Substitutions in an antibody against a Mycolicibacterium anti-sigma factor antagonist

The target was an anti-sigma factor antagonist from Mycolicibacterium, or possibly one domain of it. Its site was a largely helical surface mixing hydrophobic, polar and charged side chains. All structures were computer models, and every effect on binding was predicted from them rather than measured.

Target sequence: MVVLTATGVIDSTTAPALYGAAAVAVKKDPEGFVFDFTTVELLTSAGIQVLITTMRMLGPDVGFAVAADGPATSRQLETTGVTEHIGLHPTLERALDAVTGRSAQS

Starting antibody Fv: VH: EVQLVESGGGLVQPGGSLRLSCAASGFTFSDYWMHWVRQAPGKGLEWVAATILEVDKTTYADSVKGRFTISADTSKNTAYLQMNSLRAEDTAVYYCARELSPFSGYFGYWGQGTLVTVSS VL: DIQMTQSPSSLSASVGDRVTITCRASQSVSFFLAWYQQKPGKAPKLLIYSASKLQSGVPSRFSGSRSGTDFTLTISSLQPEDFATYYCQQNLRGYTFGQGTKVEIK

Predicted structure:
């Protein structure tokens, strides 16, 4: 299980570092992966690109979710339509429950 | 300048094997998803396979899974597509492609293509 | 599996015409859509990325737009060099091309 926590603004200048951390974590072949964006102030298209690229790298058999609950984060994910493909949860606890419960039941 | 040059295409019998090469230059090879995309004569584009060396991941279209293997050699800046158990429907021009920017998923750079013909 | 359906499959047009090509995704693909141009015997060329952003070196007569799962490529005034086949491609989940639209001289 991997949890990557980010804070502040995820934009074109900060997204490369988030991607680098995600790539390192993917190489460990985790059973599940959660981005914790509950303390992120702004999620831009660059940050959404990191989410989608990470999901592609993990593949369909690895549980993947995002924790976010704000107008500049969770709403951005909802309005772009990516939540049709990515589990979005208001808290880290719920995101972890979804990823670990899915892994345990499947 | 980004350059991609495919080679290794040719005529092969059904059930045979062929290895394609994509020689790359002008960028840090391991940082990008490298893709193979094919086009049967008179038909549209079909994505085949991709690899990203930074995280040692590969992915394949269902139509080639178990028969094709994508790999790469960073010392030569070259990606490979090993094609086994070839079928007539694998006849196509094979392009290698690099993404526009890391992890974008848009094919900004393409090679010239190499023709693979699978025929008795 | 996300399928991309282009229409029309072919069209005939004259130099100076406004040309519109559509692409429909079977599921939401957000902004993760590209348009490519391909001339006979040549590799495809990226025209539009992120649904509406013009790739460097592409003439401004090309534009892309999105309405939900419907995407449109528009050529405002067709030029002789624009007679080609056009493909849309989604990359949110996998990499799926539309079937292509051939633009022919009338």
């Amino acid at each position: 299980m991997v949890v990557l926590t980010a804070t502040g603004v995820i934009d074109s200048t900060t997204a490369p570092a988030l991607y680098g951390a995600a790539a390192v974590a993917v190489k460990k072949d985790p059973e599940g992966f959660v981005f914790d964006f509950t303390t992120v102030e702004l999620l831009t298209s660059a940050g959404i690109q990191v989410l989608i690229t990470t999901m592609r790298m993990l593949g369909p058999d690895v549980g993947f979710a995002v924790a976010a609950d704000g107008p500049a984060t969770s709403r951005q994910l909802e309005t772009t339509g990516v939540t049709e493909h990515i589990g979005l949860h208001p808290t880290l606890e719920r995101a972890l429950d979804a990823v670990t419960g899915r892994s345990a039941q499947s | 300048e980004v350059q991609l040059v495919e080679s290794g295409g040719g005529l092969v019998q059904p059930g045979g094997s062929l290895r394609l090469s994509c020689a790359a230059s002008g960028f840090t090879f391991s940082d990008y998803w490298m893709h193979w995309v094919r086009q049967a004569p008179g038909k549209g584009l079909e994505w085949v396979a991709a690899t990203i060396l930074e995280v040692d991941k590969t992915t394949y279209a269902d139509s080639v899974k178990g028969r094709f293997t994508i790999s790469a050699d960073t010392s030569k800046n070259t990606a490979y597509l090993q094609m086994n158990s070839l079928r007539a429907e694998d006849t196509a021009v094979y392009y290698c492609a690099r993404e526009l920017s890391p992890f974008s998923g848009y094919f900004g750079y393409w090679g010239q293509g190499t023709l693979v013909t699978v025929s008795s | 599996d996300i399928q991309m359906t282009q229409s029309p499959s072919s069209l005939s047009a004259s130099v100076g015409d406004r040309v519109t090509i559509t692409c429909r995704a079977s599921q939401s693909v957000s902004f993760f859509l590209a348009w490519y141009q391909q001339k006979p015997g040549k590799a495809p060329k990226l025209l539009i990325y992120s649904a509406s952003k013009l790739q460097s070196g592409v003439p401004s007569r090309f534009s892309g737009s999105r309405s939900g799962t419907d995407f449109t490529l528009t050529i405002s005034s067709l030029q002789p060099e624009d007679f080609a086949t056009y493909y849309c491609q989604q990359n949110l989940r996998g990499y799926t091309f539309g079937q292509g639209t051939k633009v022919e001289i009338k």

Numbering runs sequentially along each chain. Residues marked heavy or light belong to the antibody, and all others to the target. Each variant was built on the baseline, the best design up to that point.

The first variant changed light phenylalanine 32 to asparagine, removing a CDR-L1 ring that lay against Ile48, Gln49 and Ile52. Predicted binding was much weaker than the baseline's. No reliable pose emerged, probably because a small polar amide covered the two isoleucines poorly.

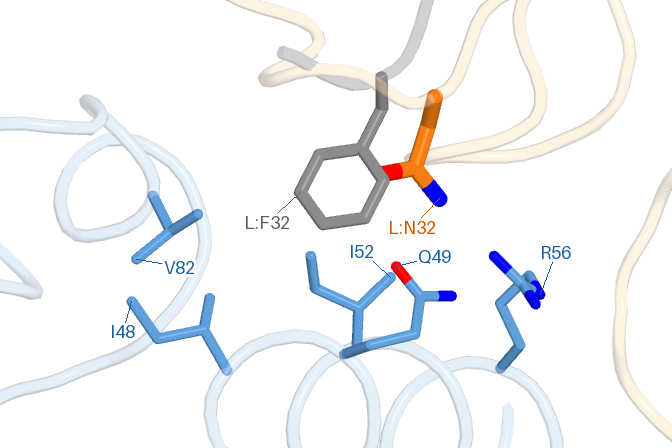
Light phenylalanine 32 (gray) to asparagine (orange), with target Ile48, Gln49 and Ile52 among the residues in blue. These views use one predicted model apiece and draw its polar contacts as dashes; the text follows the consensus of the predictions, so the two can differ.

Next came heavy valine 55 to glycine and light tyrosine 95 to methionine. The valine had touched Ala23, Lys27 and Met57, while the tyrosine grazed Arg56. This variant showed greatly reduced predicted binding. Its pose was uncertain. Losing the valine's packing was a plausible cause, though the substitutions were not separated.

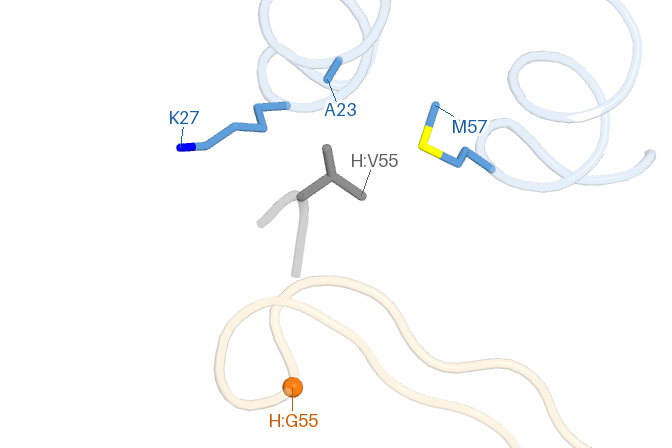
Heavy valine 55 to glycine, overlaid on the baseline pose near Ala23, Lys27 and Met57.

Light phenylalanine 31 to histidine was paired with light asparagine 91 to glutamine. The ring had rested on Thr80, and the asparagine hydrogen-bonded to Arg56 through backbone and side chain. The pair left the modeled hold far looser. The antibody could not be placed with confidence, and either a more polar ring or a longer amide might have been responsible.

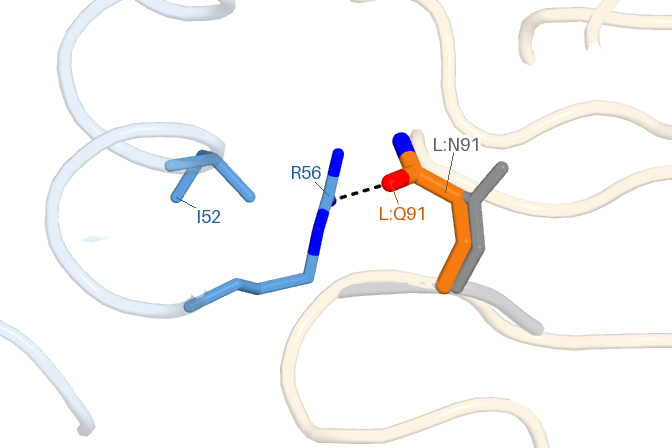
Light asparagine 91 to glutamine, near Ile52 and Arg56.

Heavy serine 104 to threonine and light tyrosine 95 to glycine altered two residues that brushed Arg56, the serine also skimming Gln49. This variant was expected to bind about as well as the baseline, which was retained. Threonine remained peripheral and glycine made no steady contact, suggesting that the tyrosine had contributed little. Light Asn91 lost its side-chain bond to Arg56, while light Leu92 reached Ile52.

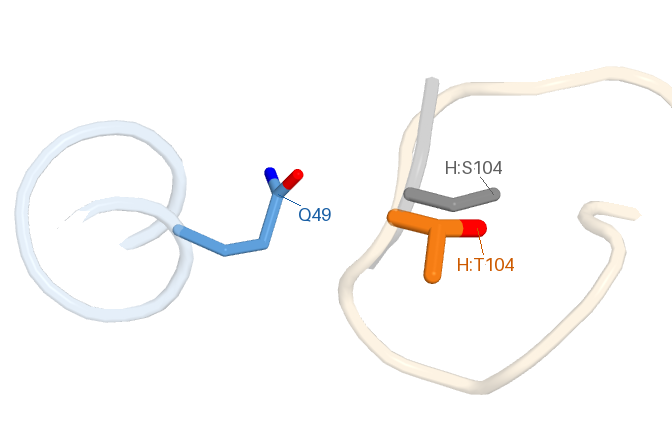
Heavy serine 104 to threonine, beside Gln49.

Light leucine 92 to isoleucine rearranged a CDR-L3 side chain that packed against His85. The predicted verdict was strongly favorable, and this became the baseline. Isoleucine kept His85 and added Ile52, although light Ser30 stopped packing on Thr80. Branching closer to the backbone apparently fitted the space between those two target residues better.

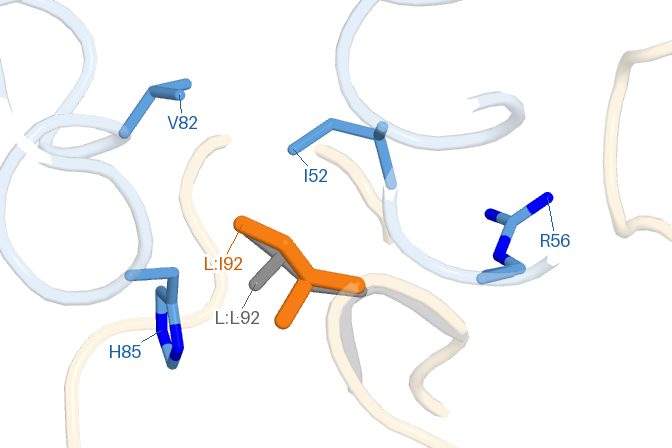
Light leucine 92 to isoleucine, among Ile52, Arg56, Val82 and His85.

Light serine 28 to isoleucine came with light tyrosine 95 to phenylalanine. The serine had touched Glu84 and made backbone hydrogen bonds to it and His85, and the tyrosine grazed Arg56. In the model the pair enhanced binding, and both were carried forward. Isoleucine lay against Gly81 and Glu84, keeping the His85 bond, while phenylalanine settled on Arg56. Heavy Trp33 also met Arg56, heavy Ile52 met Met57, and heavy Asp56 formed a salt bridge with Lys27. The benefit may therefore have been spread across both chains.

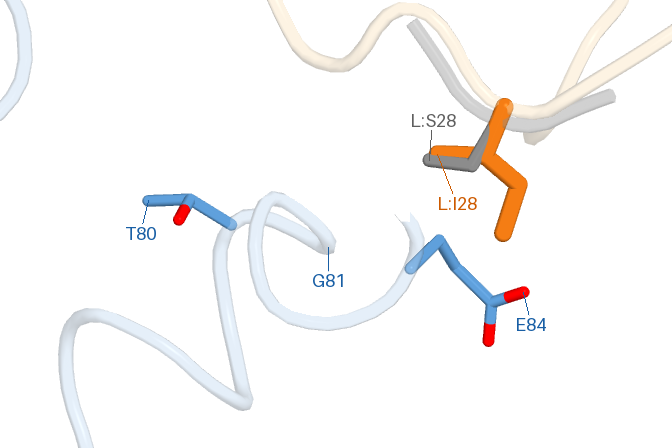
Light serine 28 to isoleucine, near Thr80, Gly81 and Glu84.

Heavy phenylalanine 103 to proline was combined with light serine 30 to tyrosine. The CDR-H3 phenylalanine had packed on Tyr19, Gln49 and Thr53, with backbone bonds to the last two, and the serine bonded to Thr80's backbone. Predicted binding was weaker. Proline still packed and tyrosine reached Ser45, Ile48 and Val82, but those original hydrogen bonds disappeared. Proline's lack of a backbone NH may have contributed.

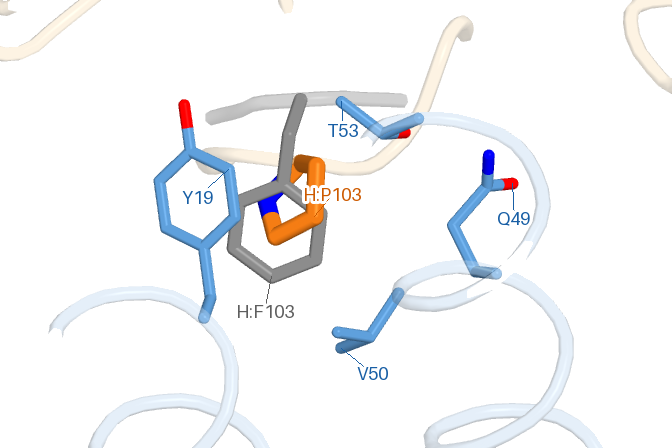
Heavy phenylalanine 103 to proline, with Tyr19, Gln49, Val50 and Thr53.

Heavy valine 55 to tryptophan accompanied light arginine 93 to lysine. The valine had contacted Ala23, Val26, Lys27 and Met57, while the arginine skimmed Met55 and His85. The variant showed reduced computed binding. Lysine stayed marginal. Tryptophan spread to Tyr19, Ala22 and Thr54, but the heavy-chain contacts gained with the current baseline vanished, perhaps because its bulk displaced neighbors.

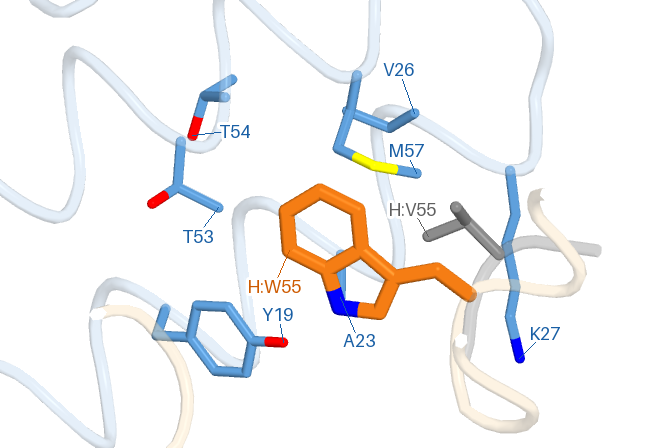
Heavy valine 55 to tryptophan, near Tyr19, Ala23, Val26 and Met57.

Heavy tryptophan 33 to tyrosine was tried with light isoleucine 28 to tyrosine. The CDR-H1 tryptophan had hydrogen-bonded to Tyr19 and covered Thr53, Arg56 and Met57, and the isoleucine touched Gly81 and Glu84. The predicted hold became much looser. Light Tyr28 preserved its predecessor's contacts, whereas heavy Tyr33 only brushed the target, making the smaller heavy-chain ring the likelier cause.

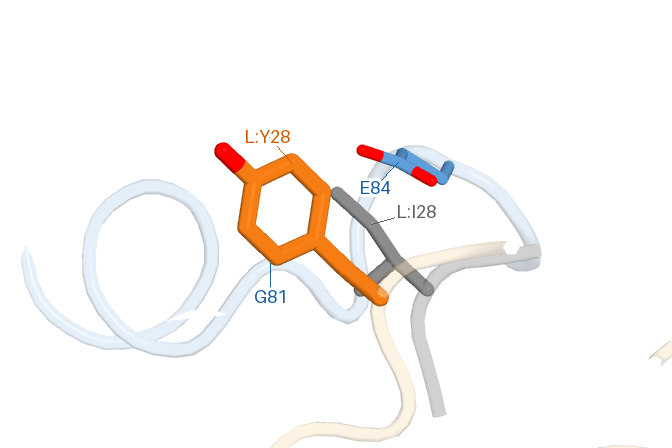
Light isoleucine 28 to tyrosine, beside Gly81 and Glu84.

Light phenylalanine 32 to tyrosine and light isoleucine 92 to valine changed two residues that shared Ile52. The former also touched Ile48 and Gln49, the latter His85. This variant was expected to bind far less tightly. No dependable pose was found. Adding a hydroxyl and removing a methyl group could both have spoiled this hydrophobic patch.

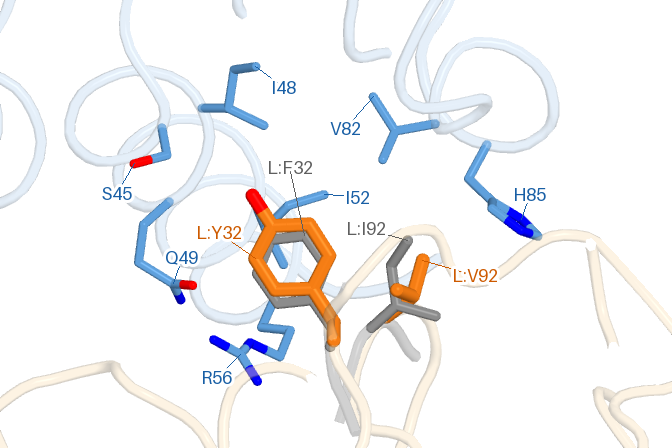
Light phenylalanine 32 to tyrosine and light isoleucine 92 to valine, with Ile48, Ile52 and His85.

Light isoleucine 28 to glutamate was joined by light phenylalanine 31 to glutamine. The isoleucine had lain on Gly81 and Glu84, and the ring on Ser45, Ile48 and Thr80. The computed verdict was unfavorable. Glutamate kept the contacts but put a negative charge near Glu84, while glutamine lost most of the ring's packing. Either could have been costly.

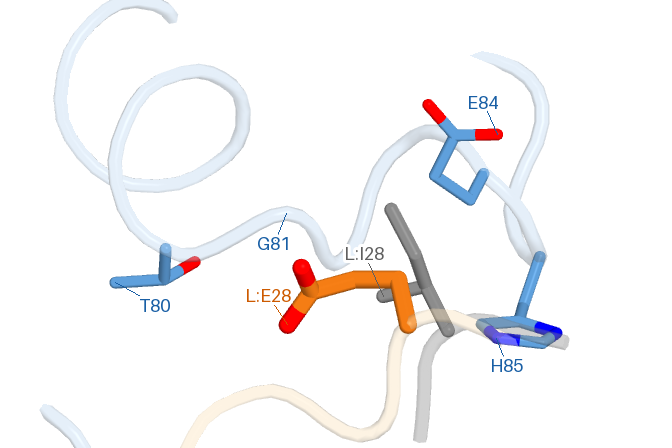
Light isoleucine 28 to glutamate, near Gly81, Glu84 and His85.

Light phenylalanine 95 to isoleucine replaced the ring resting on Arg56. In the model this impaired binding. Isoleucine made no lasting contact, and heavy Trp33 also left Arg56, although heavy Glu99 gained a salt bridge to it. A flat ring probably suited the arginine's planar guanidinium group better.

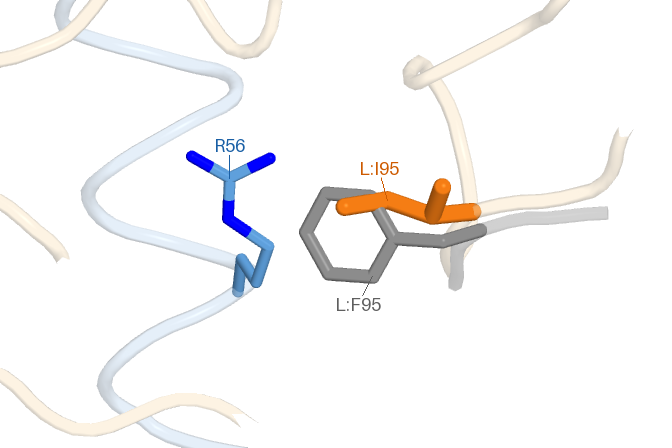
Light phenylalanine 95 to isoleucine, beside Arg56.

Heavy glutamate 54 to valine was paired with light phenylalanine 32 to leucine. The glutamate had hydrogen-bonded to Tyr19, and the ring touched Ile48, Gln49 and Ile52. Predicted binding was stronger, and both entered the baseline. Valine packed on Ala23 and leucine on Ile52 alone. Heavy Pro102 reached Tyr19, light Phe31 reached Gln49, and framework light Arg66 bonded to Thr80's backbone. Compact hydrophobic side chains may have let their neighbors settle closer, though neither was tested alone.

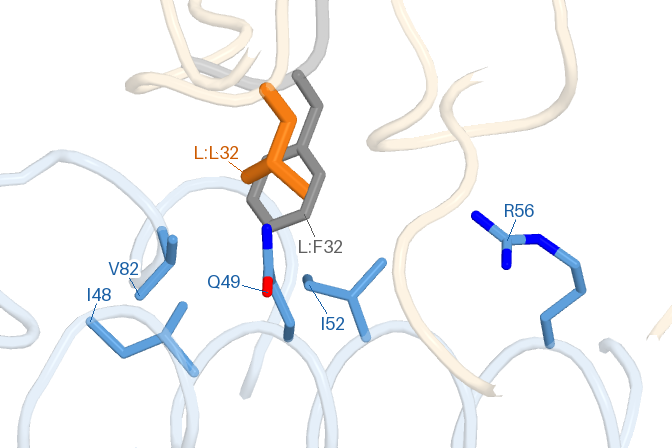
Light phenylalanine 32 to leucine, near Ile48, Gln49 and Ile52.

Light serine 50 to threonine came with light phenylalanine 95 to tryptophan. The serine had grazed Gln49, and the ring packed on Arg56. The variant showed reduced predicted binding. Both replacements kept those contacts, but heavy Trp33 lost Thr53. The larger ring may have crowded it, though the contacts gave no clear explanation.

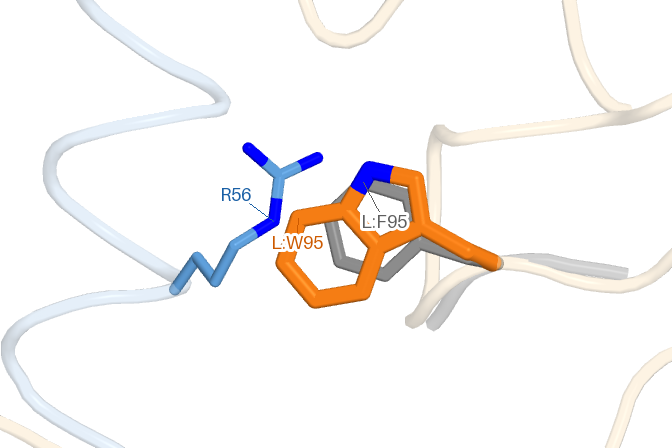
Light phenylalanine 95 to tryptophan, beside Arg56.

Heavy tryptophan 33 to tyrosine was next combined with heavy valine 55 to phenylalanine. The tryptophan had covered Thr53, Arg56 and Met57, and the valine Ala23, Val26 and Met57. The modeled hold was far looser. Tyrosine retained only Met57, phenylalanine shifted toward Tyr19 and Val24, and heavy Lys57 lost its salt bridge with Asp29. Both rings seemed to fit poorly.

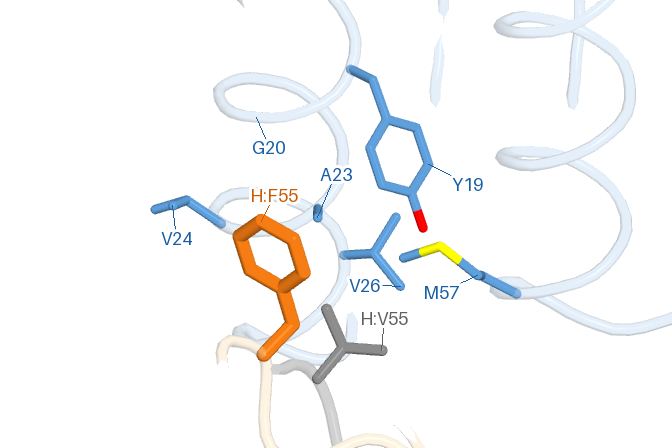
Heavy valine 55 to phenylalanine, near Tyr19, Ala23, Val24 and Val26.

Heavy tyrosine 106 to leucine accompanied light isoleucine 92 to valine. The tyrosine had skimmed Gln49, while the isoleucine spanned Ile52, Val82 and His85. This variant was expected to bind less tightly. Leucine made no steady contact and valine kept only His85, suggesting it was too short to bridge the patch.

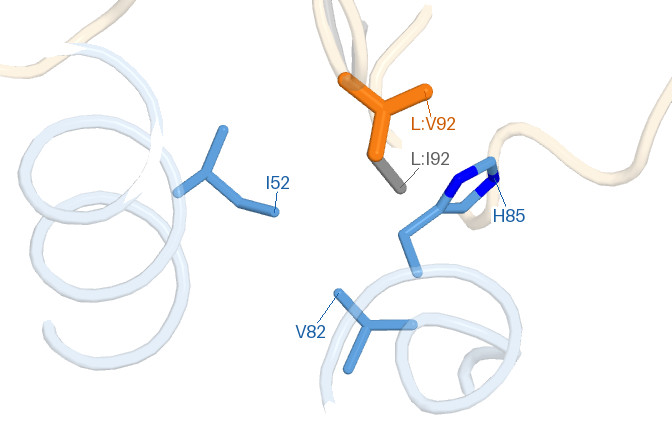
Light isoleucine 92 to valine, with Ile52, Val82 and His85.

Heavy tryptophan 33 to tyrosine was also made alone, replacing the indole over Thr53, Arg56 and Met57. The predicted verdict was strongly unfavorable. Tyrosine held only Thr53, and heavy Pro102 lost Tyr19. A single ring apparently could not cover the same surface, which could account for much of the loss in both earlier variants carrying it.

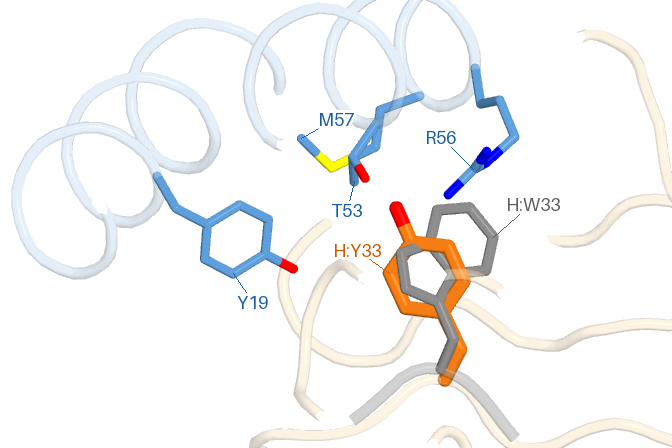
Heavy tryptophan 33 to tyrosine, among Tyr19, Thr53, Arg56 and Met57.

Heavy lysine 57 to methionine was paired with heavy serine 104 to asparagine. The lysine had packed on Val26 and formed a salt bridge with Asp29, while the serine brushed Gln49 and Thr53. In the model the pair impaired binding. Asparagine packed on Gln49, but methionine only grazed Arg56 and Met57. The lost charge pair probably outweighed new hydrogen bonds from heavy Pro102 and light Ser50.

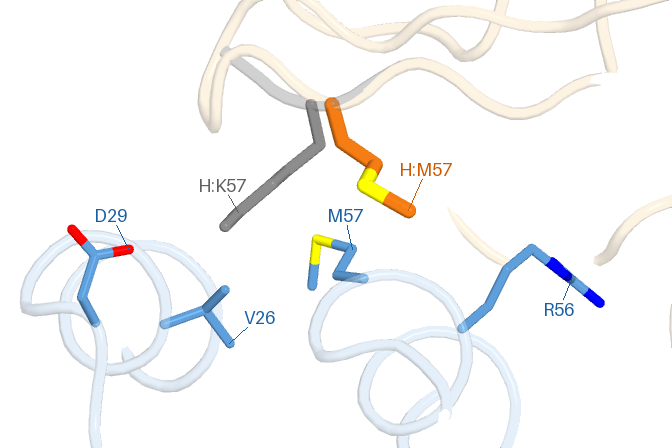
Heavy lysine 57 to methionine, near Val26, Asp29, Arg56 and Met57.

The best design carried heavy Val54 and light Ile28, Leu32, Ile92 and Phe95. It had a confidently modeled interface and was predicted to bind far better than the starting antibody.

Final sequence: VH: EVQLVESGGGLVQPGGSLRLSCAASGFTFSDYWMHWVRQAPGKGLEWVAATILVVDKTTYADSVKGRFTISADTSKNTAYLQMNSLRAEDTAVYYCARELSPFSGYFGYWGQGTLVTVSS VL: DIQMTQSPSSLSASVGDRVTITCRASQIVSFLLAWYQQKPGKAPKLLIYSASKLQSGVPSRFSGSRSGTDFTLTISSLQPEDFATYYCQQNIRGFTFGQGTKVEIK

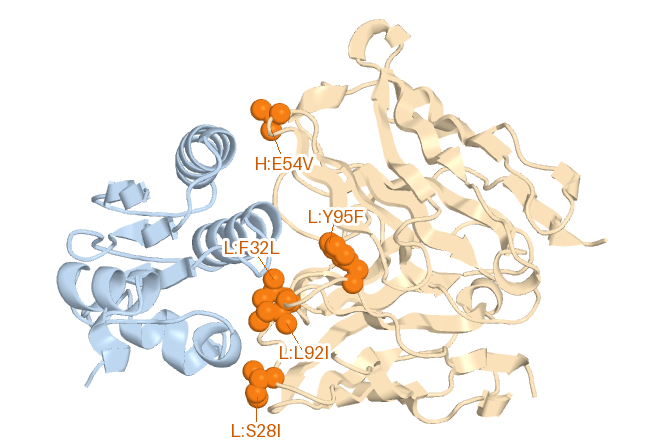
The final complex, with the target pale blue, the antibody pale orange and the substituted side chains as orange spheres.

Overall, the predictions favored closely fitted hydrophobic side chains. The clearest preferences, each isolated by a single substitution, were light Ile92 across Ile52, Val82 and His85, heavy Trp33 over Thr53, Arg56 and Met57, and light Phe95 against Arg56. Light position 32 suited a nonpolar residue facing Ile52. Paired substitutions lent weaker support to heavy valines 54 and 55 near Ala23, light Ile28 by Gly81, and phenylalanines at heavy 103 and light 31. The favored polar anchors were heavy Lys57 opposite Asp29 and hydrogen bonds to Thr53, Arg56, Thr80 and His85. The predictions argued against polar groups at light 31 and 32, glycine or bulky rings at heavy 55, proline at heavy 103, and shrinking heavy 33 or light 92.